# Antibody variants against the kinase RsbW

The target is the serine/threonine-protein kinase RsbW from Hoyosella, or possibly one domain of it. The site combines a largely hydrophobic helical surface with an asparagine-rich loop, and the binder is an antibody Fv.

Target sequence: MTAANRSEIHRDATVRVAVRADLEYLHVFRGVAELMSASAGFDYDATDDLRLAVDEIAATLIEISASDSDVLCEFRENGSGLHVTMTADYAVAPLPNPNNFRWHIVKTLTDELSWDEDLDPAQRDGADGVRPKTVVRIVKRKAPSPRGRS

Starting design: VH: QVQLQQSGPRLVRPSQTLSLTCAISGDSVTSDIVDWSWIRQSPSRGLEWLGRTFYYGQWFDDYAVSVKSRITVNPDTSRNQFTLQLNSVTPEDTALYYCARVETELDSPGFPSDYWGQGTLVTVSS VL: QSALTQPASVSGSPGQSITISCTGTSSNIGDYDSVSWYQQHPDKAPKVLLYEVSKRASGVSSRFSGSKSGNTASLTISGLQAEDQADYHCSSKDEERYEVFGGGTKLTVL

The two are predicted to dock like this:
């Protein structure tokens, strides 16, 4: 295994930040997103896009989280761009409808958006000590092609 | 009470730029989660949504695929208005143009246009 | 051509009920509840009647009602009156939240 191959295989994220699920801490995610965007070589407009997208996702995840739980944000940079994975450690409500205004904003500001949830809306929350998680992933690419917001 | 007052020329020559203005009273063009839209109406195509601009932490715009390469919708915060620019017009762009306002909510699937300007009939001919 | 399909015209006599259909796809009508209906009298801007399939805008008579089944939304006008003679447009938000319209329906009150 070369050093470059080991780097790709062994890294889950370049930077990890976890805070309690509380809106008071949103500024931490914004600050790290700004720093990671600058480190990746994105311009001001792309950095503003990423900050706003991370802010909307973090706020959404906090709103669906148990108050004594964490929200984790993982930033991973590679040749294709910046990959951000955000996790509600203990989700007690489902993600909102994917056609809502917030997801439109996130879809507009990013190149990829996907999510996975453990929570079944018909199921009783928190049963038997299970901590269902919700994961949201975005990608901001370093593509050279000019892409307008659509 | 929100009111939208339109202005702009009624005759535009082919290949030129159509420009219309929509002045807002009773609301701000920078109101959060309020879309400022342009819609046109013609006998052959009926009502056709052209695009919108809105403010949410930054300015956003969305344009219909049919006009995306030629359209710009611009806010003007100092005059509390927004404009339509449609480049390279042809006679097929002849229509009655409306500006419209949509108030929405963060978790909403979307609301209809609740306030409309008076309409401006624009003719594109030589 | 319109993304949503409406009949070109419909007619009824005073006191009757009529229904106007609006047919789209799963991505603009079926999967979401964003259908709206507008009334437009000659030389006037459209006016909202219904939104979110069945909710009436402020000041709109309960004679106007809306429903959806599958990919088809319906506007029903009961107790038809002369002033109901107008054009009626359906609209919805598509999967990109862009507004799409039907072709419009001319209602004639006989």
């Amino acid at each position: 295994m070369t050093a470059a191959n080991r780097s790709e295989i062994h890294r889950d994220a370049t930077v990890r930040v976890a805070v309690r699920a509380d809106l008071e801490y949103l500024h931490v995610f914004r600050g790290v997103a700004e720093l990671m965007s600058a480190s990746a070589g994105f311009d001001y407009d792309a950095t503003d896009d990423l900050r706003l997208a991370v802010d909307e996702i973090a706020a959404t995840l906090i709103e669906i989280s148990a108050s004594d739980s964490d929200v984790l944000c993982e930033f991973r940079e590679n040749g294709s761009g910046l990959h951000v994975t955000m996790t509600a450690d203990y989700a007690v409500a489902p993600l909102p409808n994917p056609n809502n205004f917030r997801w439109h904003i996130v879809k507009t500001l990013t190149d990829e958006l996907s999510w996975d949830e453990d929570l079944d809306p018909a199921q009783r929350d928190g049963a038997d000590g299970v901590r269902p998680k919700t994961v949201v992933r975005i990608v901001k690419r370093k593509a050279p092609s000019p892409r307008g917001r659509s | 009470q929100v009111q939208l007052q339109q202005s702009g020329p009624r005759l535009v020559r082919p290949s030129q730029t159509l420009s219309l203005t929509c002045a807002i009273s009773g609301d701000s063009v920078t109101s959060d989660i309020v879309d400022w839209s342009w819609i046109r109406q013609s006998p052959s195509r009926g009502l056709e949504w052209l695009g919108r601009t809105f403010y949410y932490g930054q300015w956003f715009d969305d344009y219909a695929v049919s006009v995306k390469s030629r359209i710009t919708v611009n806010p003007d915060t100092s005059r509390n208005q927004f404009t339509l620019q449609l480049n390279s017009v042809t006679p097929e762009d002849t229509a009655l143009y409306y500006c419209a306002r949509v108030e929405t909510e963060l978790d909403s699937p979307g609301f209809p246009s609740d306030y409309w300007g008076q309409g401006t009939l624009v003719t594109v001919s030589s | 051509q319109s993304a949503l399909t409406q009949p070109a015209s419909v007619s009824g006599s005073p006191g009757q009920s009529i229904t106007i259909s609006c047919t789209g796809t799963s991505s603009n009508i079926g999967d979401y509840d964003s259908v709206s209906w507008y009334q437009q009298h000659p030389d006037k801007a459209p006016k909202v009647l219904l939104y979110e399939v069945s909710k009436r805008a402020s000041g709109v008579s309960s004679r106007f009602s809306g429903s959806k089944s599958g990919n088809t939304a319906s506007l029903t006008i009961s107790g038809l009156q002369a002033e109901d003679q107008a054009d009626y447009h359906c609209s919805s938000k598509d999967e990109e939240r862009y507004e799409v319209f039907g072709g419009g329906t001319k209602l004639t009150v006989l």

Numbering runs sequentially along each chain, and binder residues are labelled heavy or light. The target's helices contribute Leu52, Glu56, Phe101, His104, Ile105, Thr108 and Leu109, among others, while its loop supplies Pro96 through Asn100. All structures and outcomes here come from computational prediction, not from measurement. Each variant is compared with its parent, the best design up to that point.

## 1. Heavy F60M

Problem: Is heavy F60M an upgrade over the parent for predicted binding?

Solution: No, it's a downgrade. Heavy Phe60, in CDR-H2, lies against target Leu52, Ile105, Thr108 and Leu109. Methionine is also hydrophobic, but its flexible chain may cover this patch less well than a ring. The variant cannot be placed reliably, so its contacts are unknown.

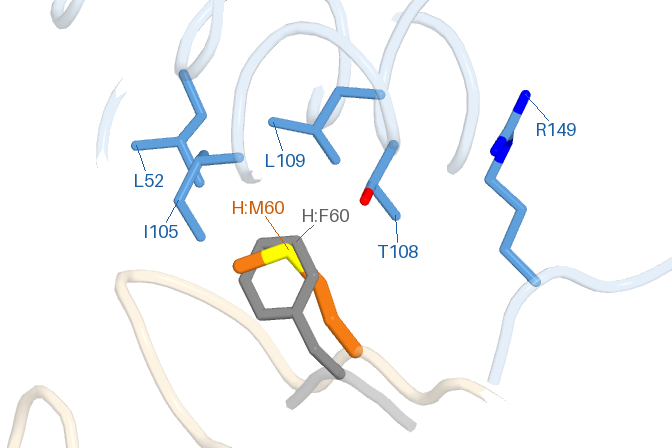
Heavy F60M is shown with the old side chain in gray, the new one in orange, and target Leu52, Ile105, Thr108, Leu109 and Arg149 in blue. Throughout, dashed lines are the polar contacts of just the one model drawn; the text counts only contacts that most of the models share.

## 2. Heavy R52G

Problem: Does heavy R52G undermine what the parent already does well?

Solution: No, it is predicted to keep pace, and the parent stays. Heavy Arg52 in CDR-H2 only grazes target His104, and glycine makes no lasting contact. Heavy Tyr56 and Leu106 also stop packing against target Phe101, at no evident cost.

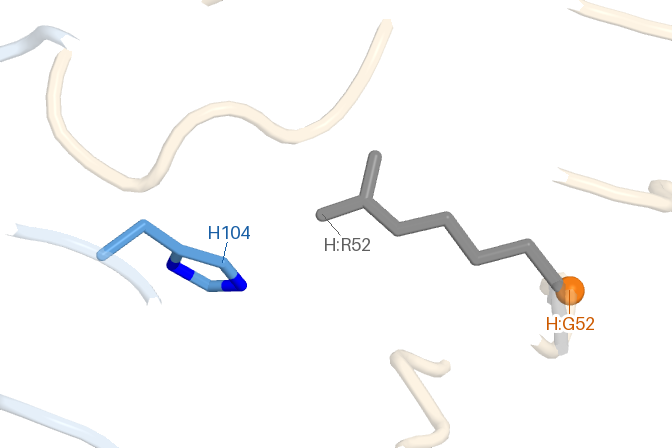
Heavy R52G is shown with target His104.

## 3. Heavy D107N

Problem: Is binding impaired by heavy D107N?

Solution: Not at all; predicted binding is enhanced, and the change is carried forward. Both aspartate and asparagine at this CDR-H3 position hydrogen-bond to target Asn100, so the contacts don't explain the gain. Shedding a negative charge near target Glu63 may help.

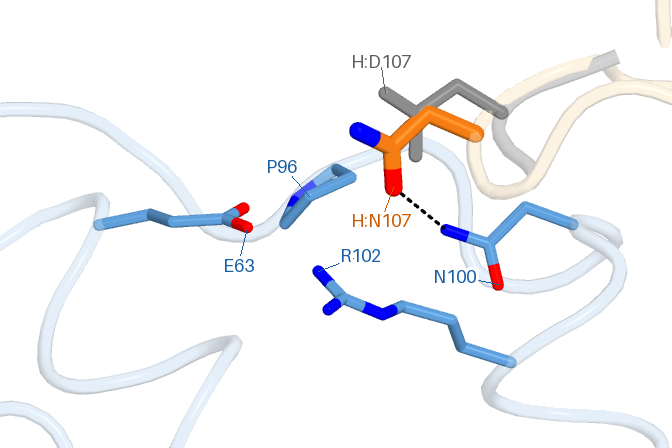
Heavy D107N is shown with target Glu63, Pro96, Asn100 and Arg102.

## 4. Heavy F60V

Problem: What does heavy F60V do to the interaction with the target?

Solution: It greatly loosens the predicted interaction. The parent's ring spans target Leu52, Ile105, Thr108 and Leu109, and valine is probably too short to do the same. No dependable bound arrangement emerges to confirm this.

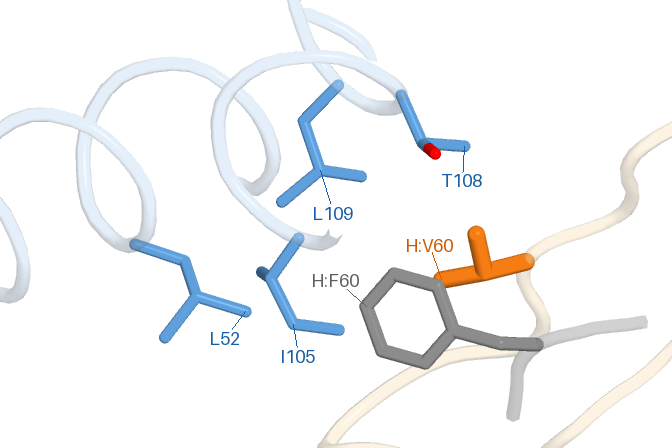
Heavy F60V is shown with target Leu52, Ile105, Thr108 and Leu109.

## 5. Heavy I33L

Problem: Is heavy I33L an upgrade over the parent?

Solution: Yes, it's a predicted upgrade, and this variant becomes the parent. The CDR-H1 residue rests against target Phe101 both before and after. Leucine branches farther from the backbone than isoleucine, which may let it fit the ring more comfortably.

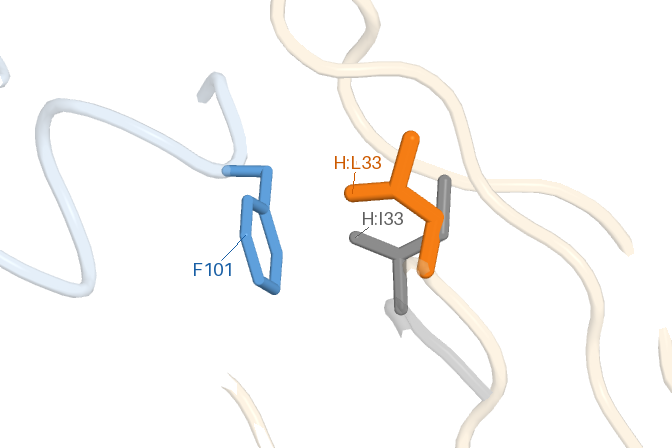
Heavy I33L is shown with target Phe101.

## 6. Heavy F60I

Problem: Does heavy F60I undermine the parent's modelled hold on the target?

Solution: Yes, it undermines it severely. Isoleucine merely brushes target Ile105 and Thr108, and loses the ring's contacts with target Leu52 and Leu109. Hydrophobicity alone seems insufficient without the reach and breadth of an aromatic side chain.

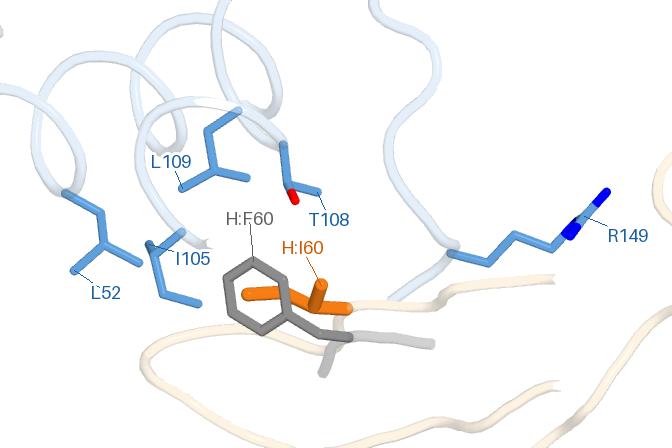
Heavy F60I is shown with target Leu52, Ile105, Thr108, Leu109 and Arg149.

## 7. Heavy Y56N

Problem: Is predicted binding impaired by heavy Y56N?

Solution: Yes, badly impaired. Heavy Tyr56 in CDR-H2 packs against target Leu52, Glu56, Phe101 and Ile105, and hydrogen-bonds to that glutamate. Asparagine can donate a hydrogen bond but probably lacks the length and surface for these jobs. The variant's position on the target is uncertain.

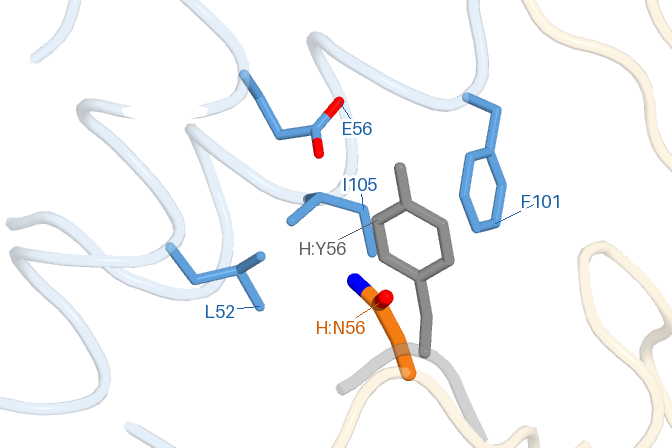
Heavy Y56N is overlaid on the parent's pose, with target Leu52, Glu56, Phe101 and Ile105.

## 8. Heavy F54Y

Problem: What does heavy F54Y do to the interaction?

Solution: It sharply loosens the computed interaction. Heavy Phe54 in CDR-H2 sits against target Phe101 and Ile105. Tyrosine adds only a hydroxyl, which may be crowded or lack a polar partner here, though there is no trustworthy structure of the variant to check.

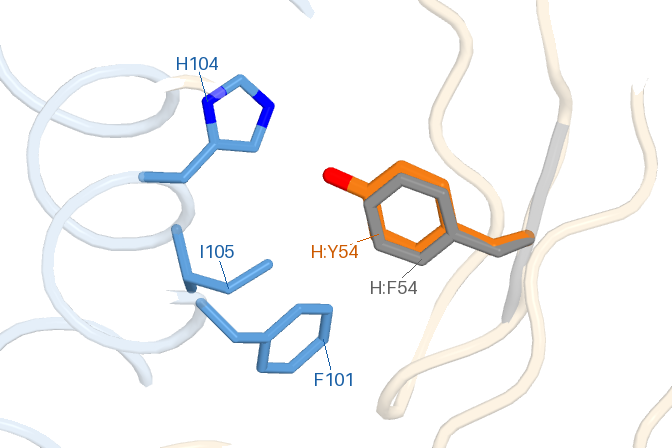
Heavy F54Y is overlaid on the parent's pose, with target Phe101, His104 and Ile105.

## 9. Heavy Y56V

Problem: Is heavy Y56V an upgrade for binding?

Solution: No, it's a large predicted downgrade. Valine cannot make tyrosine's hydrogen bond to target Glu56 and offers less surface to target Leu52, Phe101 and Ile105. Its placement is unresolved, but with asparagine also faring poorly, a small side chain seems inadequate whether polar or not.

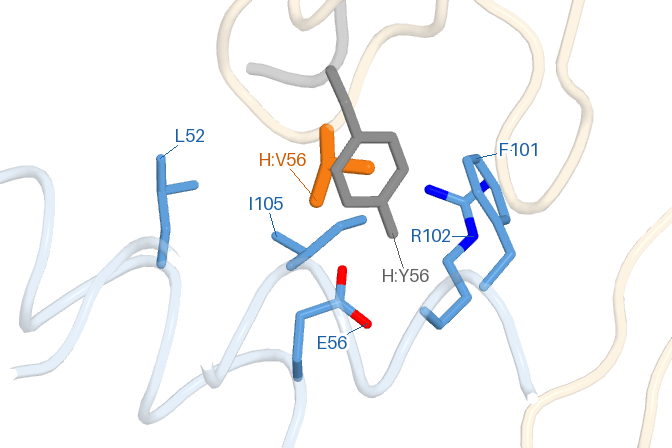
Heavy Y56V is shown with target Leu52, Glu56, Phe101, Arg102 and Ile105.

## 10. Heavy F54L

Problem: Does heavy F54L undermine what the parent does well?

Solution: Yes, it greatly undermines predicted binding. Leucine keeps target Phe101 but loses target Ile105. The effect also spreads: heavy Tyr56 no longer packs against target Leu52 or Phe101, and heavy Leu106 loses its packing against the latter. The original ring may help seat its neighbours.

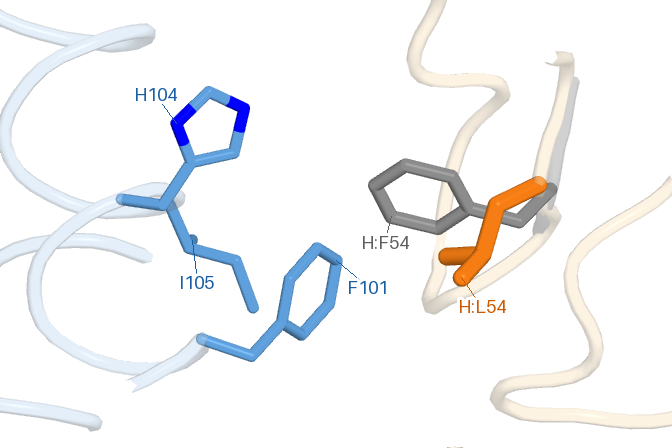
Heavy F54L is shown with target Phe101, His104 and Ile105.

## 11. Heavy D35E

Problem: Is binding impaired by heavy D35E?

Solution: Not at all; modelled binding is enhanced, making this the new parent. Heavy Asp35 in CDR-H1 has no consistent target contact, while the longer glutamate just reaches target Phe101. Heavy Asp62, in the framework, gains packing against target His104, but light Arg97 lets go of target Asn99 and Asn100. These mixed shifts don't clearly explain the gain.

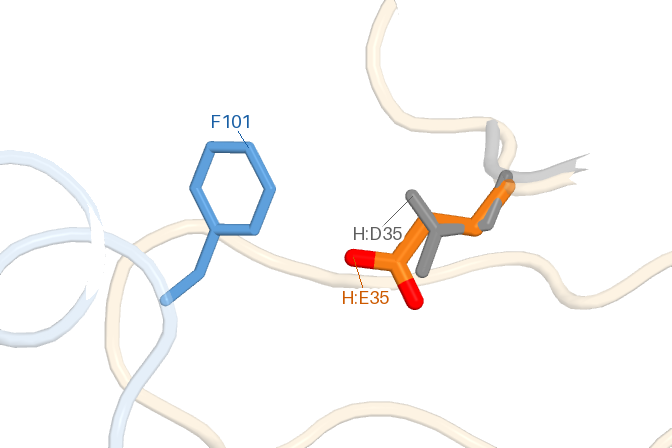
Heavy D35E is shown with target Phe101.

## 12. Heavy E35F

Problem: What does heavy E35F do to the interaction with the target?

Solution: It loosens the predicted interaction a great deal. The new ring packs against target Phe101, which glutamate only skims, and heavy Asn107 gains a hydrogen bond to target Asn100 that the current parent lacks. However, target Phe101 loses its backbone hydrogen bond with heavy Ser108 and its contact with light Arg97, and heavy Asp62 stops packing against target His104. The added bulk may push target Phe101 out of place.

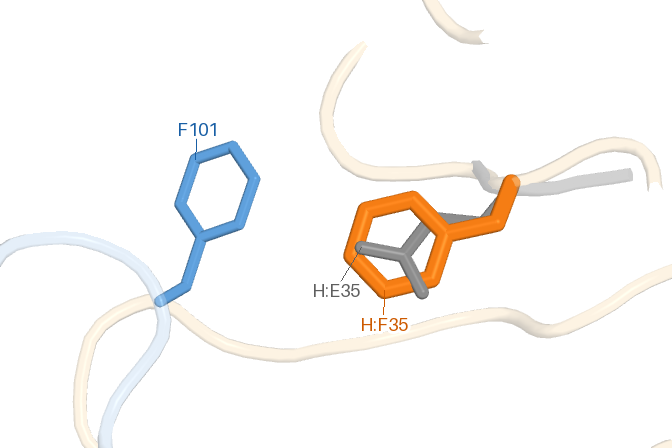
Heavy E35F is shown with target Phe101.

## 13. Heavy S108Y

Problem: Is heavy S108Y an upgrade over the parent?

Solution: No, it's predicted to be a sideways move and is not kept. This CDR-H3 residue forms a backbone-to-backbone hydrogen bond with target Phe101 in both designs, which may be why the side chain matters little. Light Arg97 regains contact with target Asn99 without a clear benefit.

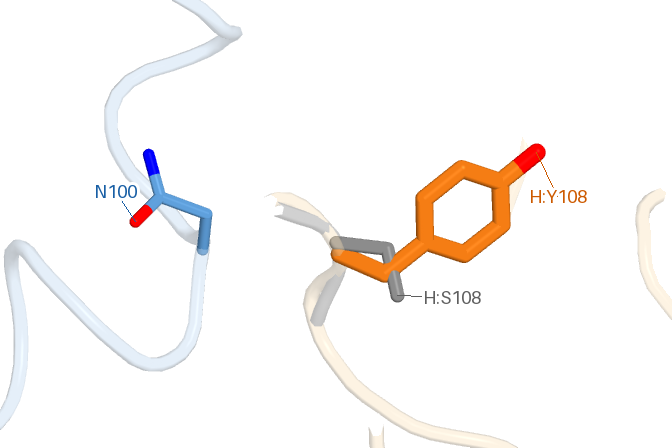
Heavy S108Y is shown with target Asn100.

## 14. Heavy F60Y

Problem: Does heavy F60Y undermine the parent's predicted binding?

Solution: No, it keeps pace, though the parent is retained. Tyrosine still covers target Ile105, Thr108 and Leu109. Both it and heavy Tyr56 lose target Leu52, and heavy Gln58 loses a hydrogen bond to target Asp49, while light Arg97 picks up target Asn99. Set beside methionine, valine and isoleucine, this suggests that the aromatic ring is what counts.

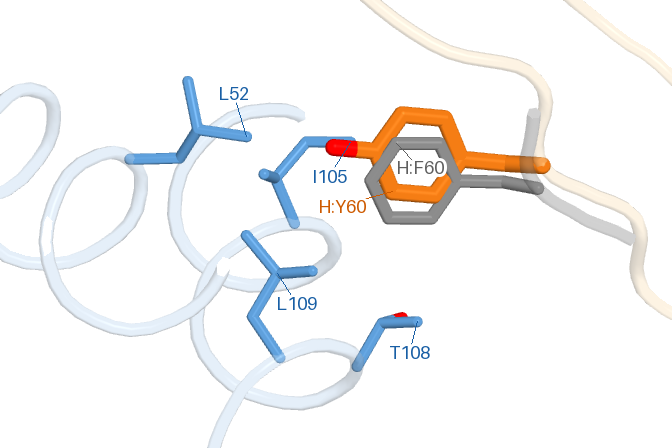
Heavy F60Y is shown with target Leu52, Ile105, Thr108 and Leu109.

## 15. Heavy F54Q

Problem: Is binding impaired by heavy F54Q?

Solution: Yes, predicted binding is strongly impaired. Like leucine, glutamine keeps target Phe101 but loses target Ile105. Packing also disappears between heavy Tyr56 and target Leu52, and between heavy Asp62 and target His104. Light Arg97 returns to target Asn99 and Asn100, but this does not compensate. The position appears to need a flat, wholly nonpolar ring.

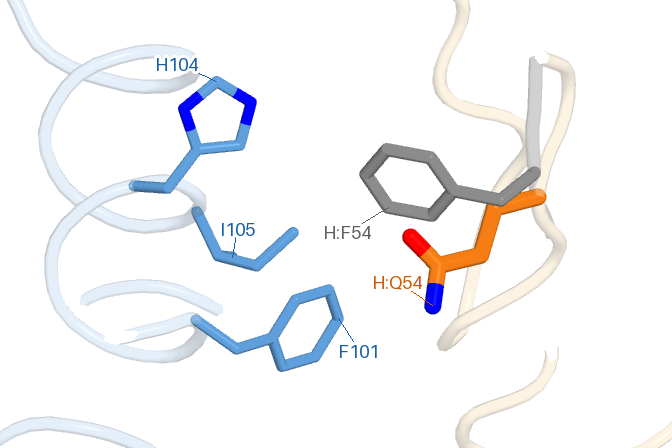
Heavy F54Q is shown with target Phe101, His104 and Ile105.

## 16. Light R97T

Problem: What does light R97T do to the interaction?

Solution: It loosens the modelled interaction. Light Arg97 in CDR-L3 lies against target Phe101 and His104, whereas threonine reaches only the first. Light Tyr98 now meets target His104 and heavy Glu35 closes on target Phe101, but heavy Tyr56 and Leu106 lose their packing against that phenylalanine. Arginine's length probably helps it bridge the two target rings.

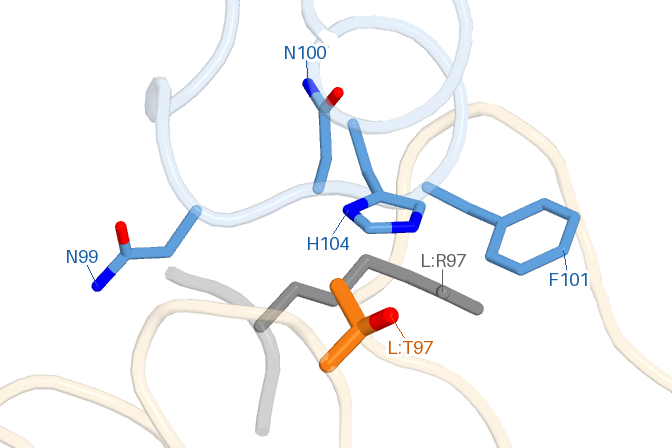
Light R97T is shown with target Asn99, Asn100, Phe101 and His104.

## 17. Light Y32D

Problem: Is light Y32D an upgrade for predicted binding?

Solution: No, it's a downgrade. Light Tyr32 in CDR-L1 leans on target Asn97 and Asn99. Aspartate instead hydrogen-bonds to target Asn99, which also gains a bond from light Asp31 and contact with light Arg97, while heavy Asp62 loses packing against target His104. The exposed polar bonds apparently do not repay the lost packing, perhaps because they compete with water.

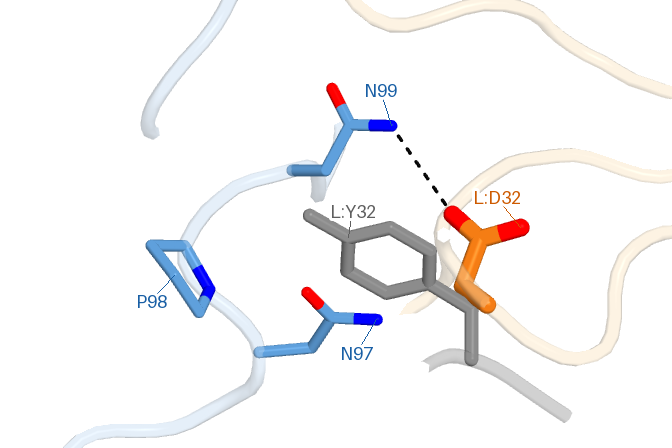
Light Y32D is shown with target Asn97, Pro98 and Asn99.

## The resulting design

The best design is heavy I33L+D35E+D107N, which is predicted to bind far better than the start. In its confidently modelled interface, heavy Asn107 hydrogen-bonds to target Glu63 and rests against target Pro96.

Final sequence: VH: QVQLQQSGPRLVRPSQTLSLTCAISGDSVTSDLVEWSWIRQSPSRGLEWLGRTFYYGQWFDDYAVSVKSRITVNPDTSRNQFTLQLNSVTPEDTALYYCARVETELNSPGFPSDYWGQGTLVTVSS VL: QSALTQPASVSGSPGQSITISCTGTSSNIGDYDSVSWYQQHPDKAPKVLLYEVSKRASGVSSRFSGSKSGNTASLTISGLQAEDQADYHCSSKDEERYEVFGGGTKLTVL

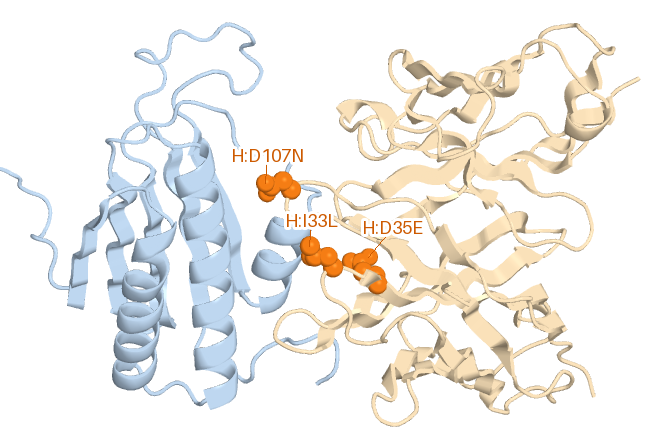
The whole final complex is shown with the target in pale blue, the binder in pale orange, and side chains that differ from the start as orange spheres.

## What this target wants from a binder

The predictions favor an aromatic CDR-H2 surface around target Phe101 and Ile105. Among the residues tried, heavy 54 needs phenylalanine, heavy 56 needs tyrosine, which also bonds to target Glu56, and heavy 60 accepts either.

Around that core, they favor leucine at heavy 33, glutamate at heavy 35 and neutral asparagine at heavy 107, along with the long light Arg97 and the ring of light Tyr32. Heavy 52 and 108 each tolerate the one substitution tested.

They argue against nonaromatic replacements for the core rings, a hydroxyl on heavy Phe54, a bulky ring at heavy 35, and trading the packing of light Tyr32 for a short acidic side chain.